The target was the methylmalonyl-CoA carboxyltransferase 1.3S subunit from Rothia.

Target sequence: MPQNSNSPQHPNEHTLHSNQDDLGPTIVCAPFAGYLTLLVGQGEHVDAGQKLAIVEALKVETLVTARTHGRVGRITHTDGSYVTGGQLLLTIVPE

Starting nanobody, numbered sequentially along the chain: QVQLQESGGGLVQAGGSLRLSCAASGFTSSIWKTGWYRQAPGKEREFVAAIKDDGSTDYADSVKGRFTISRDNAKNTVYLQMNSLKPEDTAVYYCAAFVEIGGRPSKYWGQGTQVTVSS

The two are predicted to dock like this:
Amino acid sequence: MPQNSNSPQHPNEHTLHSNQDDLGPTIVCAPFAGYLTLLVGQGEHVDAGQKLAIVEALKVETLVTARTHGRVGRITHTDGSYVTGGQLLLTIVPE
Amino acid sequence: QVQLQESGGGLVQAGGSLRLSCAASGFTSSIWKTGWYRQAPGKEREFVAAIKDDGSTDYADSVKGRFTISRDNAKNTVYLQMNSLKPEDTAVYYCAAFVEIGGRPSKYWGQGTQVTVSS
């Protein structure tokens, strides 16, 4: 499972309300630069493992999959657009 | 390898209904999801409704209760029944087929059909 460590080093443990694995939006980023093909739309339900997008550079393609279930939140790039590695593509919001 | 033909768009007064059709040909047995998306001028293409090969359906919140997606497997056709149409439903509606062969996903689009809802 890819880890995004952009968060501060001191999680707020005294405000936990649930033992769910992911209490907030899941951030989905491009693995490298390339052209984006979206396989989901904003507001669409996704299950863990569901295919979200393809990023394609020259002769290299990679599949971006959901690590959590929820609904697709904000999508920050248009279908077919060029993205750079690490760019935010979309979020998955817990239902 | 999959071709989609949309039909059923047009001009309708608010409160009216339209039924869109998306007829698929080619390697249709590899389609695992068919969806409807729409794009209004100056806006990004947005999700409307989808139906998966297991028959499960999903809808955008803005259309729930008004739109119904369905499939006729004998005709390889997916329908979008749009009731209680509003001016904000005005858009080009696109059908998309999501295909997976050997674990490799692909997406195919139709040409789009214009839906215009007058107030």

All structures and binding effects described here came from computation, and none was measured.

The first variant carried K33N, in the binder's CDR1, and was computed to be strongly unfavorable against the starting design, which served as the reference. Lys33 had formed a salt bridge with target Glu44 and a hydrogen bond to the backbone of target Leu39. With Asn33, the binder could not be placed reliably on the target. Asparagine is shorter and uncharged, so it probably could not serve both partners. The reference kept its lysine.

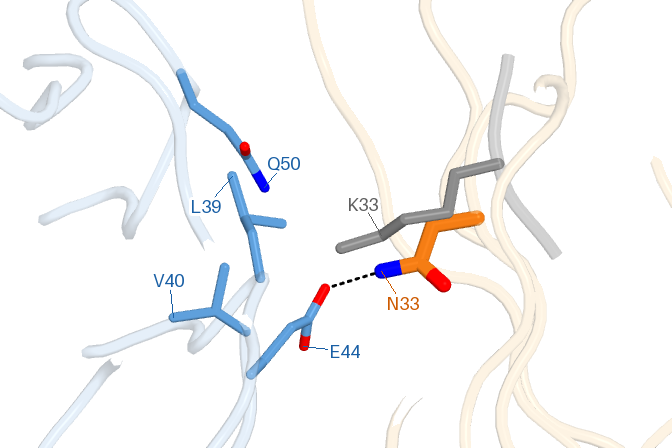
The K33N edit, with the old side chain in gray, the new one in orange, and target Leu39, Val40, Glu44 and Gln50 in blue. Each close-up shows one of several predicted models, with close polar atoms joined by dashes; a bond that most other predictions lack is treated as absent in the text.

P105D, in CDR3, was computed to be favorable. Pro105 had rested against target Leu39 and Ile54. Asp105 gave up the leucine but kept the isoleucine, and it both packed against target Lys51 and formed a salt bridge with it. Binder Trp32 also came into contact with that lysine. An acid seemed well suited to this spot, where a positive charge bordered a hydrophobic patch. This variant became the reference.

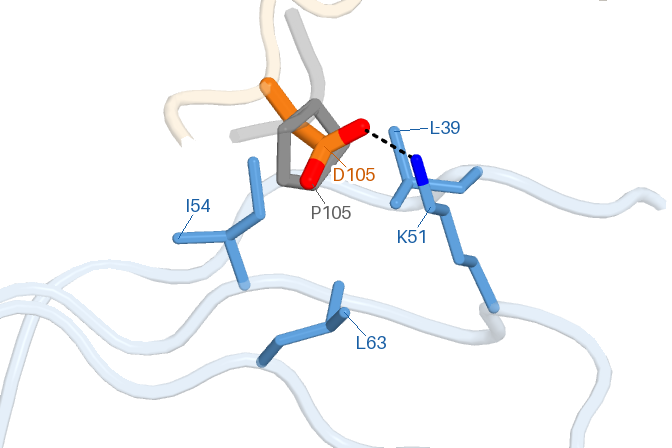
The P105D edit beside target Leu39, Lys51, Ile54 and Leu63.

The CDR1 edit W32Y was computed to be unfavorable and was dropped. Tyr32 lay against target Lys51, as Trp32 had. Elsewhere, binder Tyr59 gained a backbone hydrogen bond to target Arg71, while binder Lys107 lost its packing against target Thr37. The broader tryptophan ring may have covered the lysine's hydrocarbon stem better, but these mixed changes did not clearly explain the result.

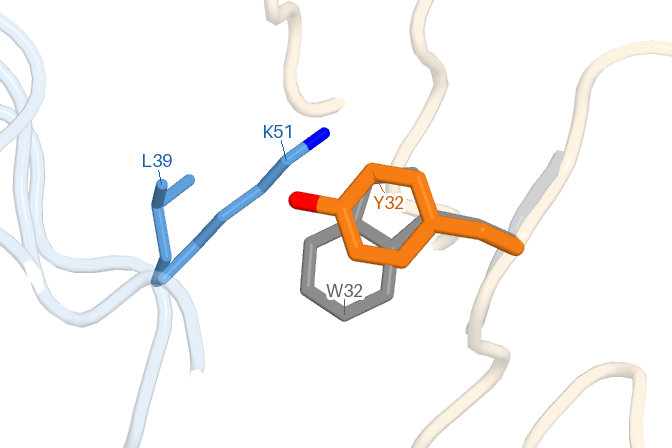
The W32Y edit with target Leu39 and Lys51.

Two CDR2 edits, K52E and D58E, were made together, and the pair was computed to be highly unfavorable. In the reference, binder Lys52 had hydrogen-bonded to target Gln50. Binder Asp58 had packed against target His45, hydrogen-bonded to its backbone and formed a salt bridge with target Arg71. The variant yielded no dependable model of the complex and was set aside. The charge reversal at 52, the longer side chain at 58, or both could have been responsible.

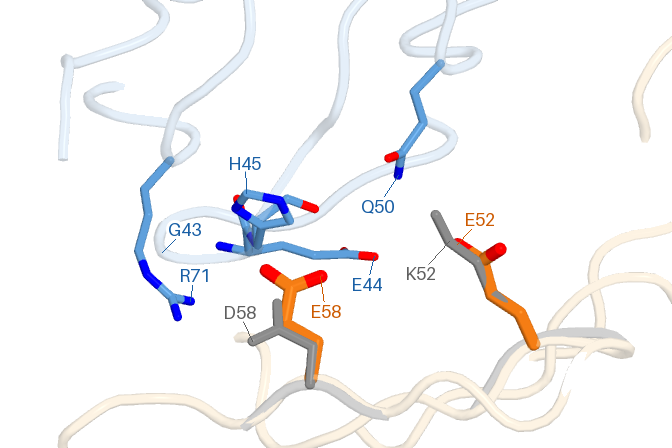
K52E and D58E overlaid on the reference pose, near target Glu44, His45, Gln50 and Arg71.

For F98I, in CDR3, the computed effect was very unfavorable, and the reference stood. Phe98 had lain against target Leu39, whereas the Ile98 variant had no well-defined binding position. Both side chains are hydrophobic, so that property alone appeared insufficient. Isoleucine branches close to the backbone and probably lacked the reach and flat face that the ring had offered the leucine.

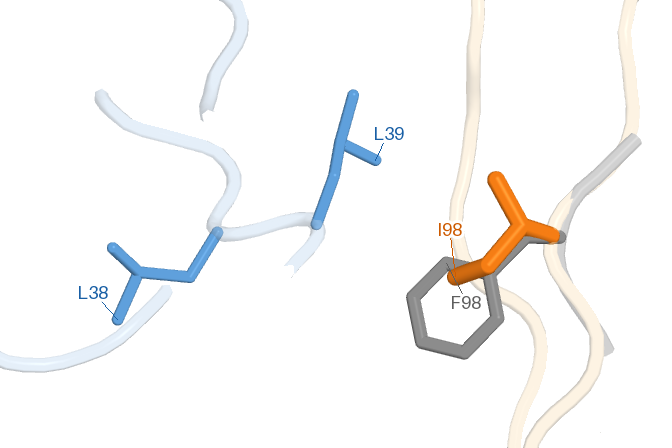
F98I superimposed on the reference pose, with target Leu38 and Leu39.

A variant combining K52T in CDR2 with R104N in CDR3 was computed to be strongly unfavorable and was not kept. Lys52 had supplied the hydrogen bond to target Gln50, and Arg104 a salt bridge with target Glu61. After the edits, the binder's placement was too uncertain for contacts to be read. Each edit replaced a long, positive side chain with a short, neutral one that might have fallen short of its partner, but their effects could not be separated.

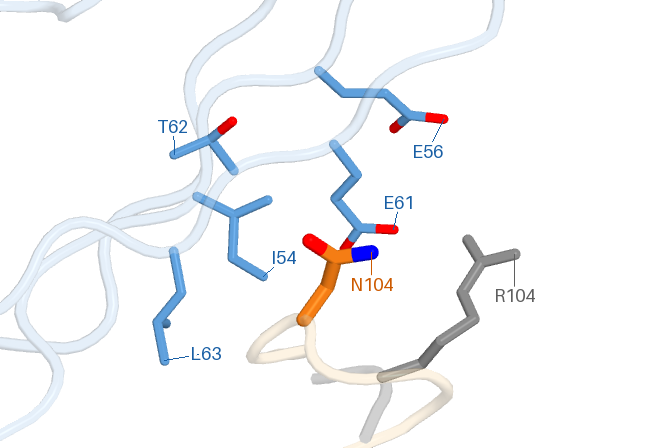
R104N overlaid on the reference pose, near target Ile54, Glu56, Glu61 and Leu63.

On its own, D58E was computed to be highly unfavorable. The reference's Asp58 had engaged target His45 and Arg71, but no trustworthy arrangement emerged with Glu58, so aspartate stayed. Because the charge was unchanged, the extra methylene group was the likely problem, perhaps because the binder lay too close to the target strand to accommodate it. This edit was enough to account for the earlier result with K52E and D58E, which left the effect of K52E unknown.

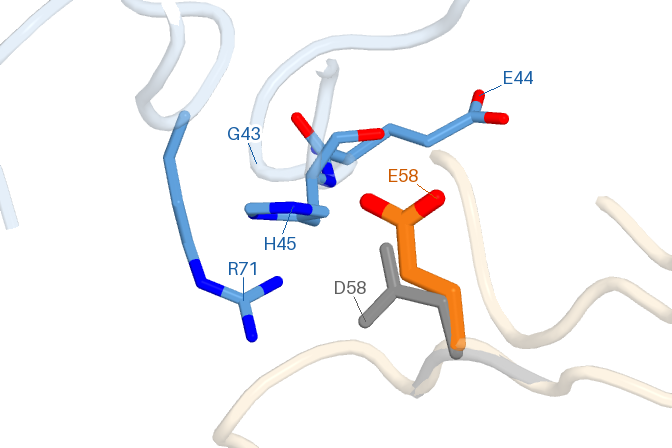
D58E placed on the reference pose, alongside target Gly43, Glu44, His45 and Arg71.

F98Y was computed to be about neutral. In CDR3, Tyr98 packed against target Leu39 as Phe98 had, although the binder's framework residue Phe47 lost its contact with target Gly43. Set beside the isoleucine result, this suggested that the aromatic ring mattered and that an added hydroxyl brought no net benefit. The reference retained Phe98.

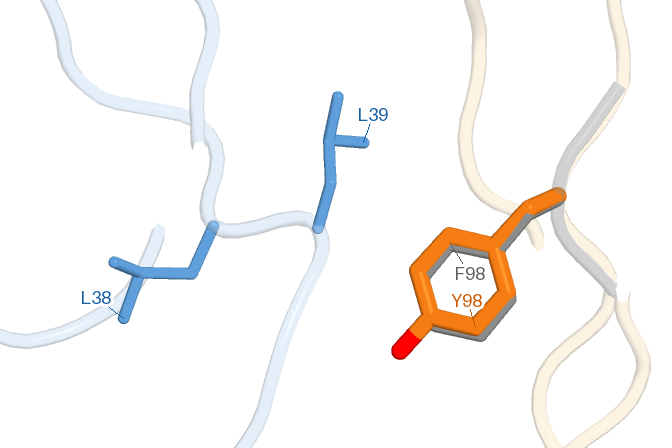
The F98Y edit next to target Leu38 and Leu39.

Together, the CDR3 edits I101L and D105P were computed to be unfavorable, and neither was carried forward. Binder position 101 made no lasting contact with the target as either isoleucine or leucine. Restoring proline at 105 preserved the packing against target Ile54 but removed both the packing and the salt bridge with target Lys51. That loss fitted the earlier gain from P105D, though an effect of Leu101 on the loop could not be excluded.

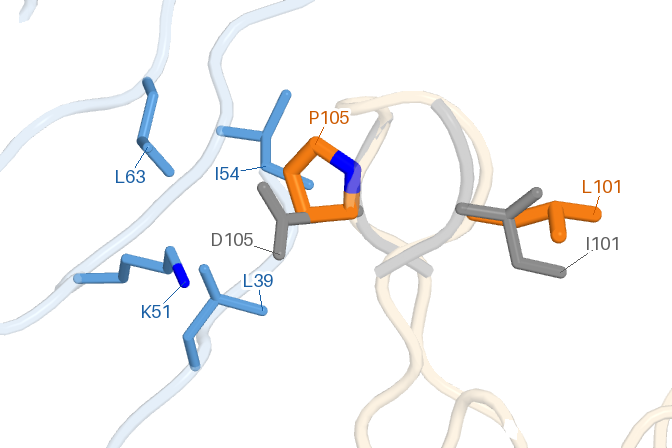
The I101L and D105P edits with target Leu39, Lys51, Ile54 and Leu63.

Reversing a CDR1 charge with K33E was computed to be very unfavorable. Lys33 had bonded to target Glu44 and the backbone of target Leu39, while the Glu33 variant could not be positioned with any certainty. A glutamate here would be expected to repel the target's acid, and it could not donate a hydrogen bond to a backbone carbonyl. The reference was unchanged.

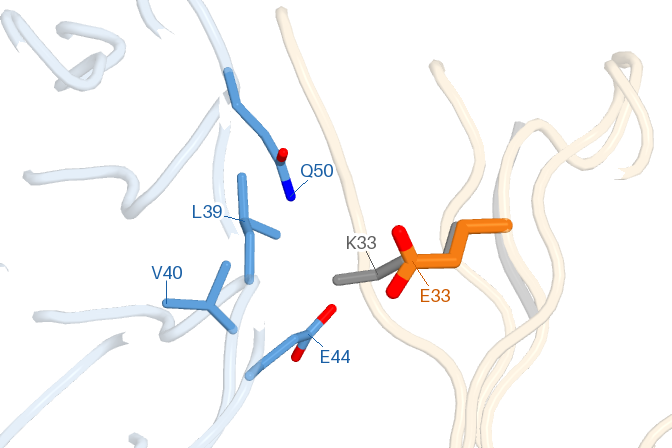
K33E superimposed on the reference pose, among target Leu39, Val40, Glu44 and Gln50.

When F98T and E100Y were introduced into CDR3, the result was computed to be strongly unfavorable, and both were discarded. Phe98 had covered target Leu39, and Glu100 had formed a salt bridge with target Lys51. The variant gave no reliable complex to compare. Losing the ring at 98 was a plausible cause, given F98I, but losing the negative charge at 100 may have contributed too.

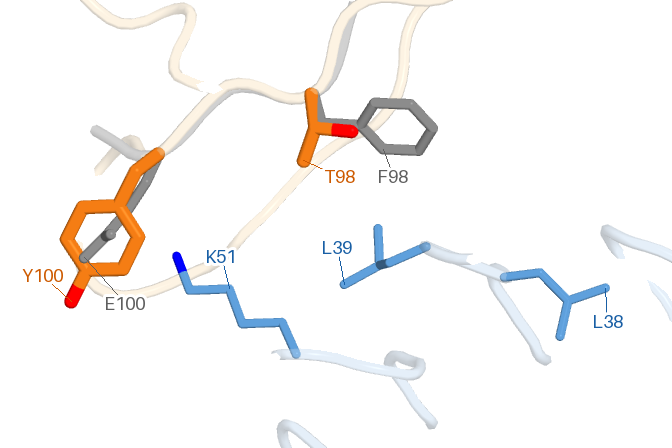
F98T and E100Y overlaid on the reference pose, with target Leu38, Leu39 and Lys51.

In CDR2, D58S was computed to be favorable. Like Asp58, Ser58 packed against target His45 and hydrogen-bonded to its backbone. The salt bridge with target Arg71 disappeared, while binder Lys52 gained one with target Asp47. Taken with D58E, this suggested that small size mattered more than negative charge at position 58, possibly because it let the loop settle more comfortably against the target. The new reference carried Ser58 along with Asp105.

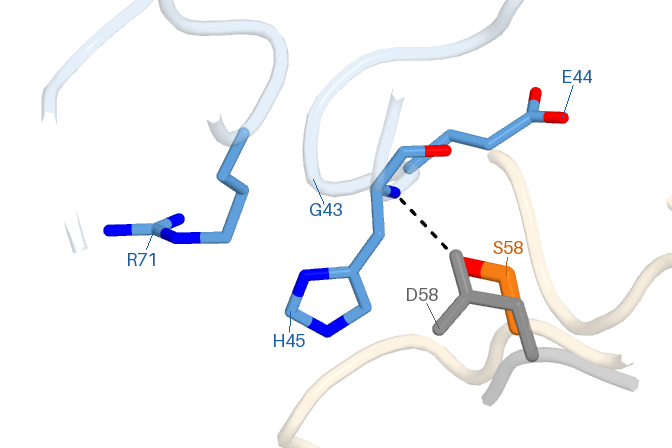
The D58S edit beside target Gly43, Glu44, His45 and Arg71.

K33R, which preserved the positive charge in CDR1, was computed to be highly unfavorable and was rejected. Arg33 reproduced the lysine's salt bridge with target Glu44 and its hydrogen bond to the backbone of target Leu39. However, binder Phe47 no longer packed against target Gly43, nor binder Ser58 against target His45. The bulkier guanidinium group may have held its own partners at the cost of nudging neighboring surfaces apart.

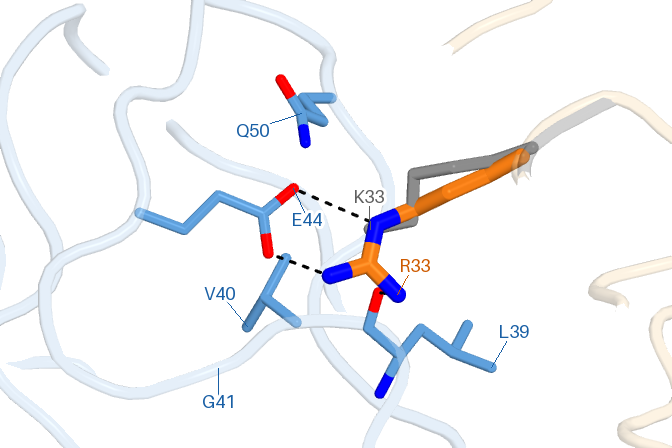
The K33R edit among target Leu39, Val40, Gly41, Glu44 and Gln50.

The pairing of A50S in CDR2 with G103R in CDR3 was computed to be favorable. Ala50 had only grazed target Glu44, whereas Ser50 formed a hydrogen bond with it, giving the acid another polar partner with little added bulk. Binder position 103 had no persistent target contact before or after. The new hydrogen bond was the visible explanation, but Arg103 might have acted through loop shape or overall charge, so neither edit could take sole credit. Both entered the reference.

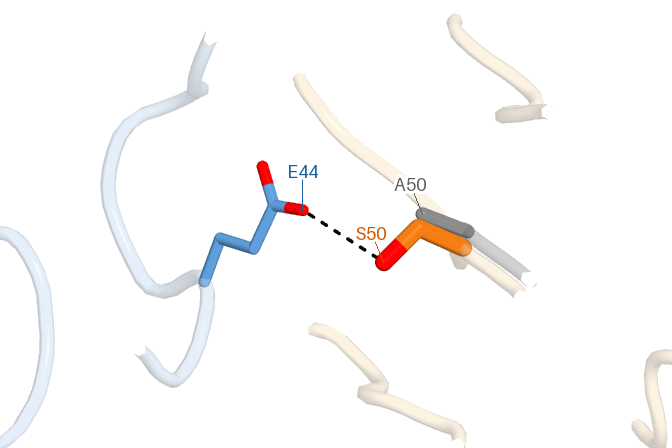
The A50S edit with target Glu44.

With K33Y in CDR1, the computed outcome was very unfavorable, and the reference held. Lys33 had tied the binder to target Glu44 and the backbone of target Leu39, but Tyr33 left the binding geometry unresolved. A rigid, neutral ring could not replace the salt bridge. Since asparagine, glutamate and arginine had also fared badly, the site appeared to need both the charge and the slender shape of lysine.

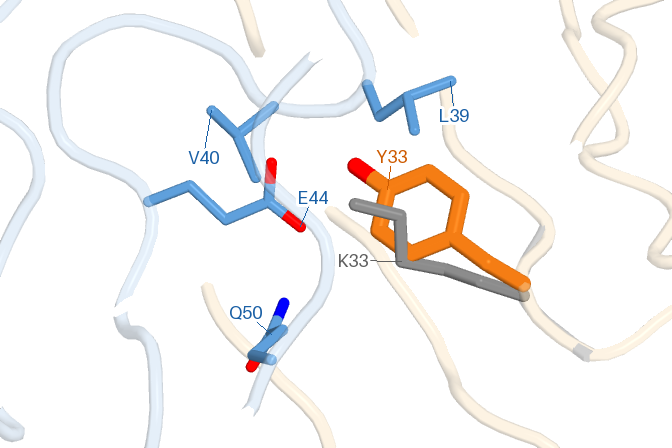
K33Y placed on the reference pose, near target Leu39, Val40, Glu44 and Gln50.

The CDR2 edit S58P was computed to be strongly unfavorable. Pro58 still lay against target His45 and also touched target Glu44, but the hydrogen bond that Ser58 had made to the histidine's backbone was gone. Proline has neither a backbone NH nor a hydroxyl to donate, and its ring restricts the chain's shape. The extra packing apparently could not compensate, and Ser58 was retained.

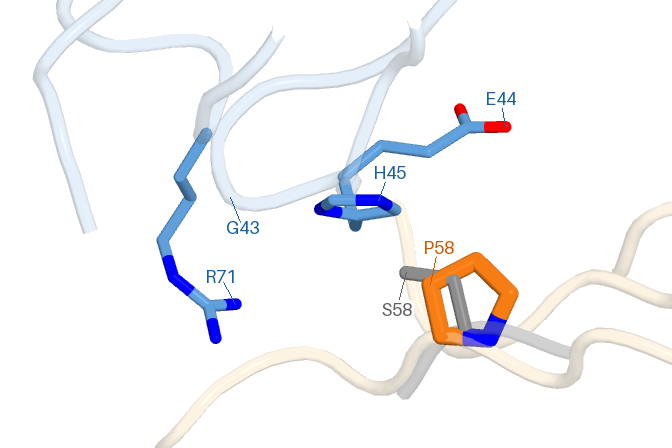
The S58P edit alongside target Gly43, Glu44, His45 and Arg71.

The best design overall carried A50S, D58S, G103R and P105D. It was computed to be far more favorable than the starting nanobody, and its interface was predicted with confidence.

Final sequence: QVQLQESGGGLVQAGGSLRLSCAASGFTSSIWKTGWYRQAPGKEREFVASIKDDGSTSYADSVKGRFTISRDNAKNTVYLQMNSLKPEDTAVYYCAAFVEIGRRDSKYWGQGTQVTVSS

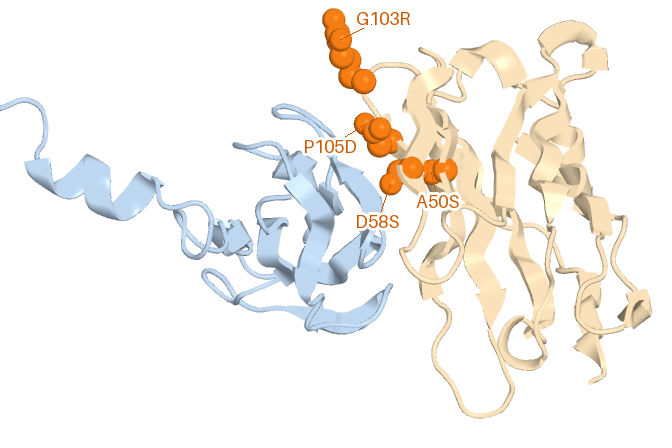
The whole final complex, with the target in pale blue, the binder in pale orange and the side chains that differ from the start as orange spheres.

Against this target, the predictions favored a binder that met a small hydrophobic patch with an aromatic ring and surrounded it with closely fitted polar groups. The clearest preference was for binder Lys33, which engaged target Glu44 and the backbone of target Leu39. Binder position 98 called for phenylalanine or tyrosine against that same leucine. Position 58 did best with a small serine that kept the hydrogen bond to the backbone of target His45, and position 105 with an aspartate facing target Lys51. Tryptophan was preferred to tyrosine at binder position 32, against the same lysine. Binder Ser50, bonded to target Glu44, was favored in the company of binder Arg103.

Other contacts supported the modelled interface, although no variant isolated their value. Binder Lys52, Glu100, Arg104 and Lys107 formed salt bridges with target Asp47, Lys51, Glu61 and Asp79, respectively. Binder Phe47 covered target Gly41, Gly43 and Glu44, and binder Tyr59 made a backbone hydrogen bond to target Arg71. Binder Lys64 remained close to that arginine, a possible repulsion that went untested.

The predictions argued against replacing the binder's Lys33, removing the ring at 98, or putting glutamate or proline at 58. Even edits that preserved charge, such as K33R and D58E, were costly to predicted binding, so the favored side chains matched their sites in length and shape as well as in chemistry.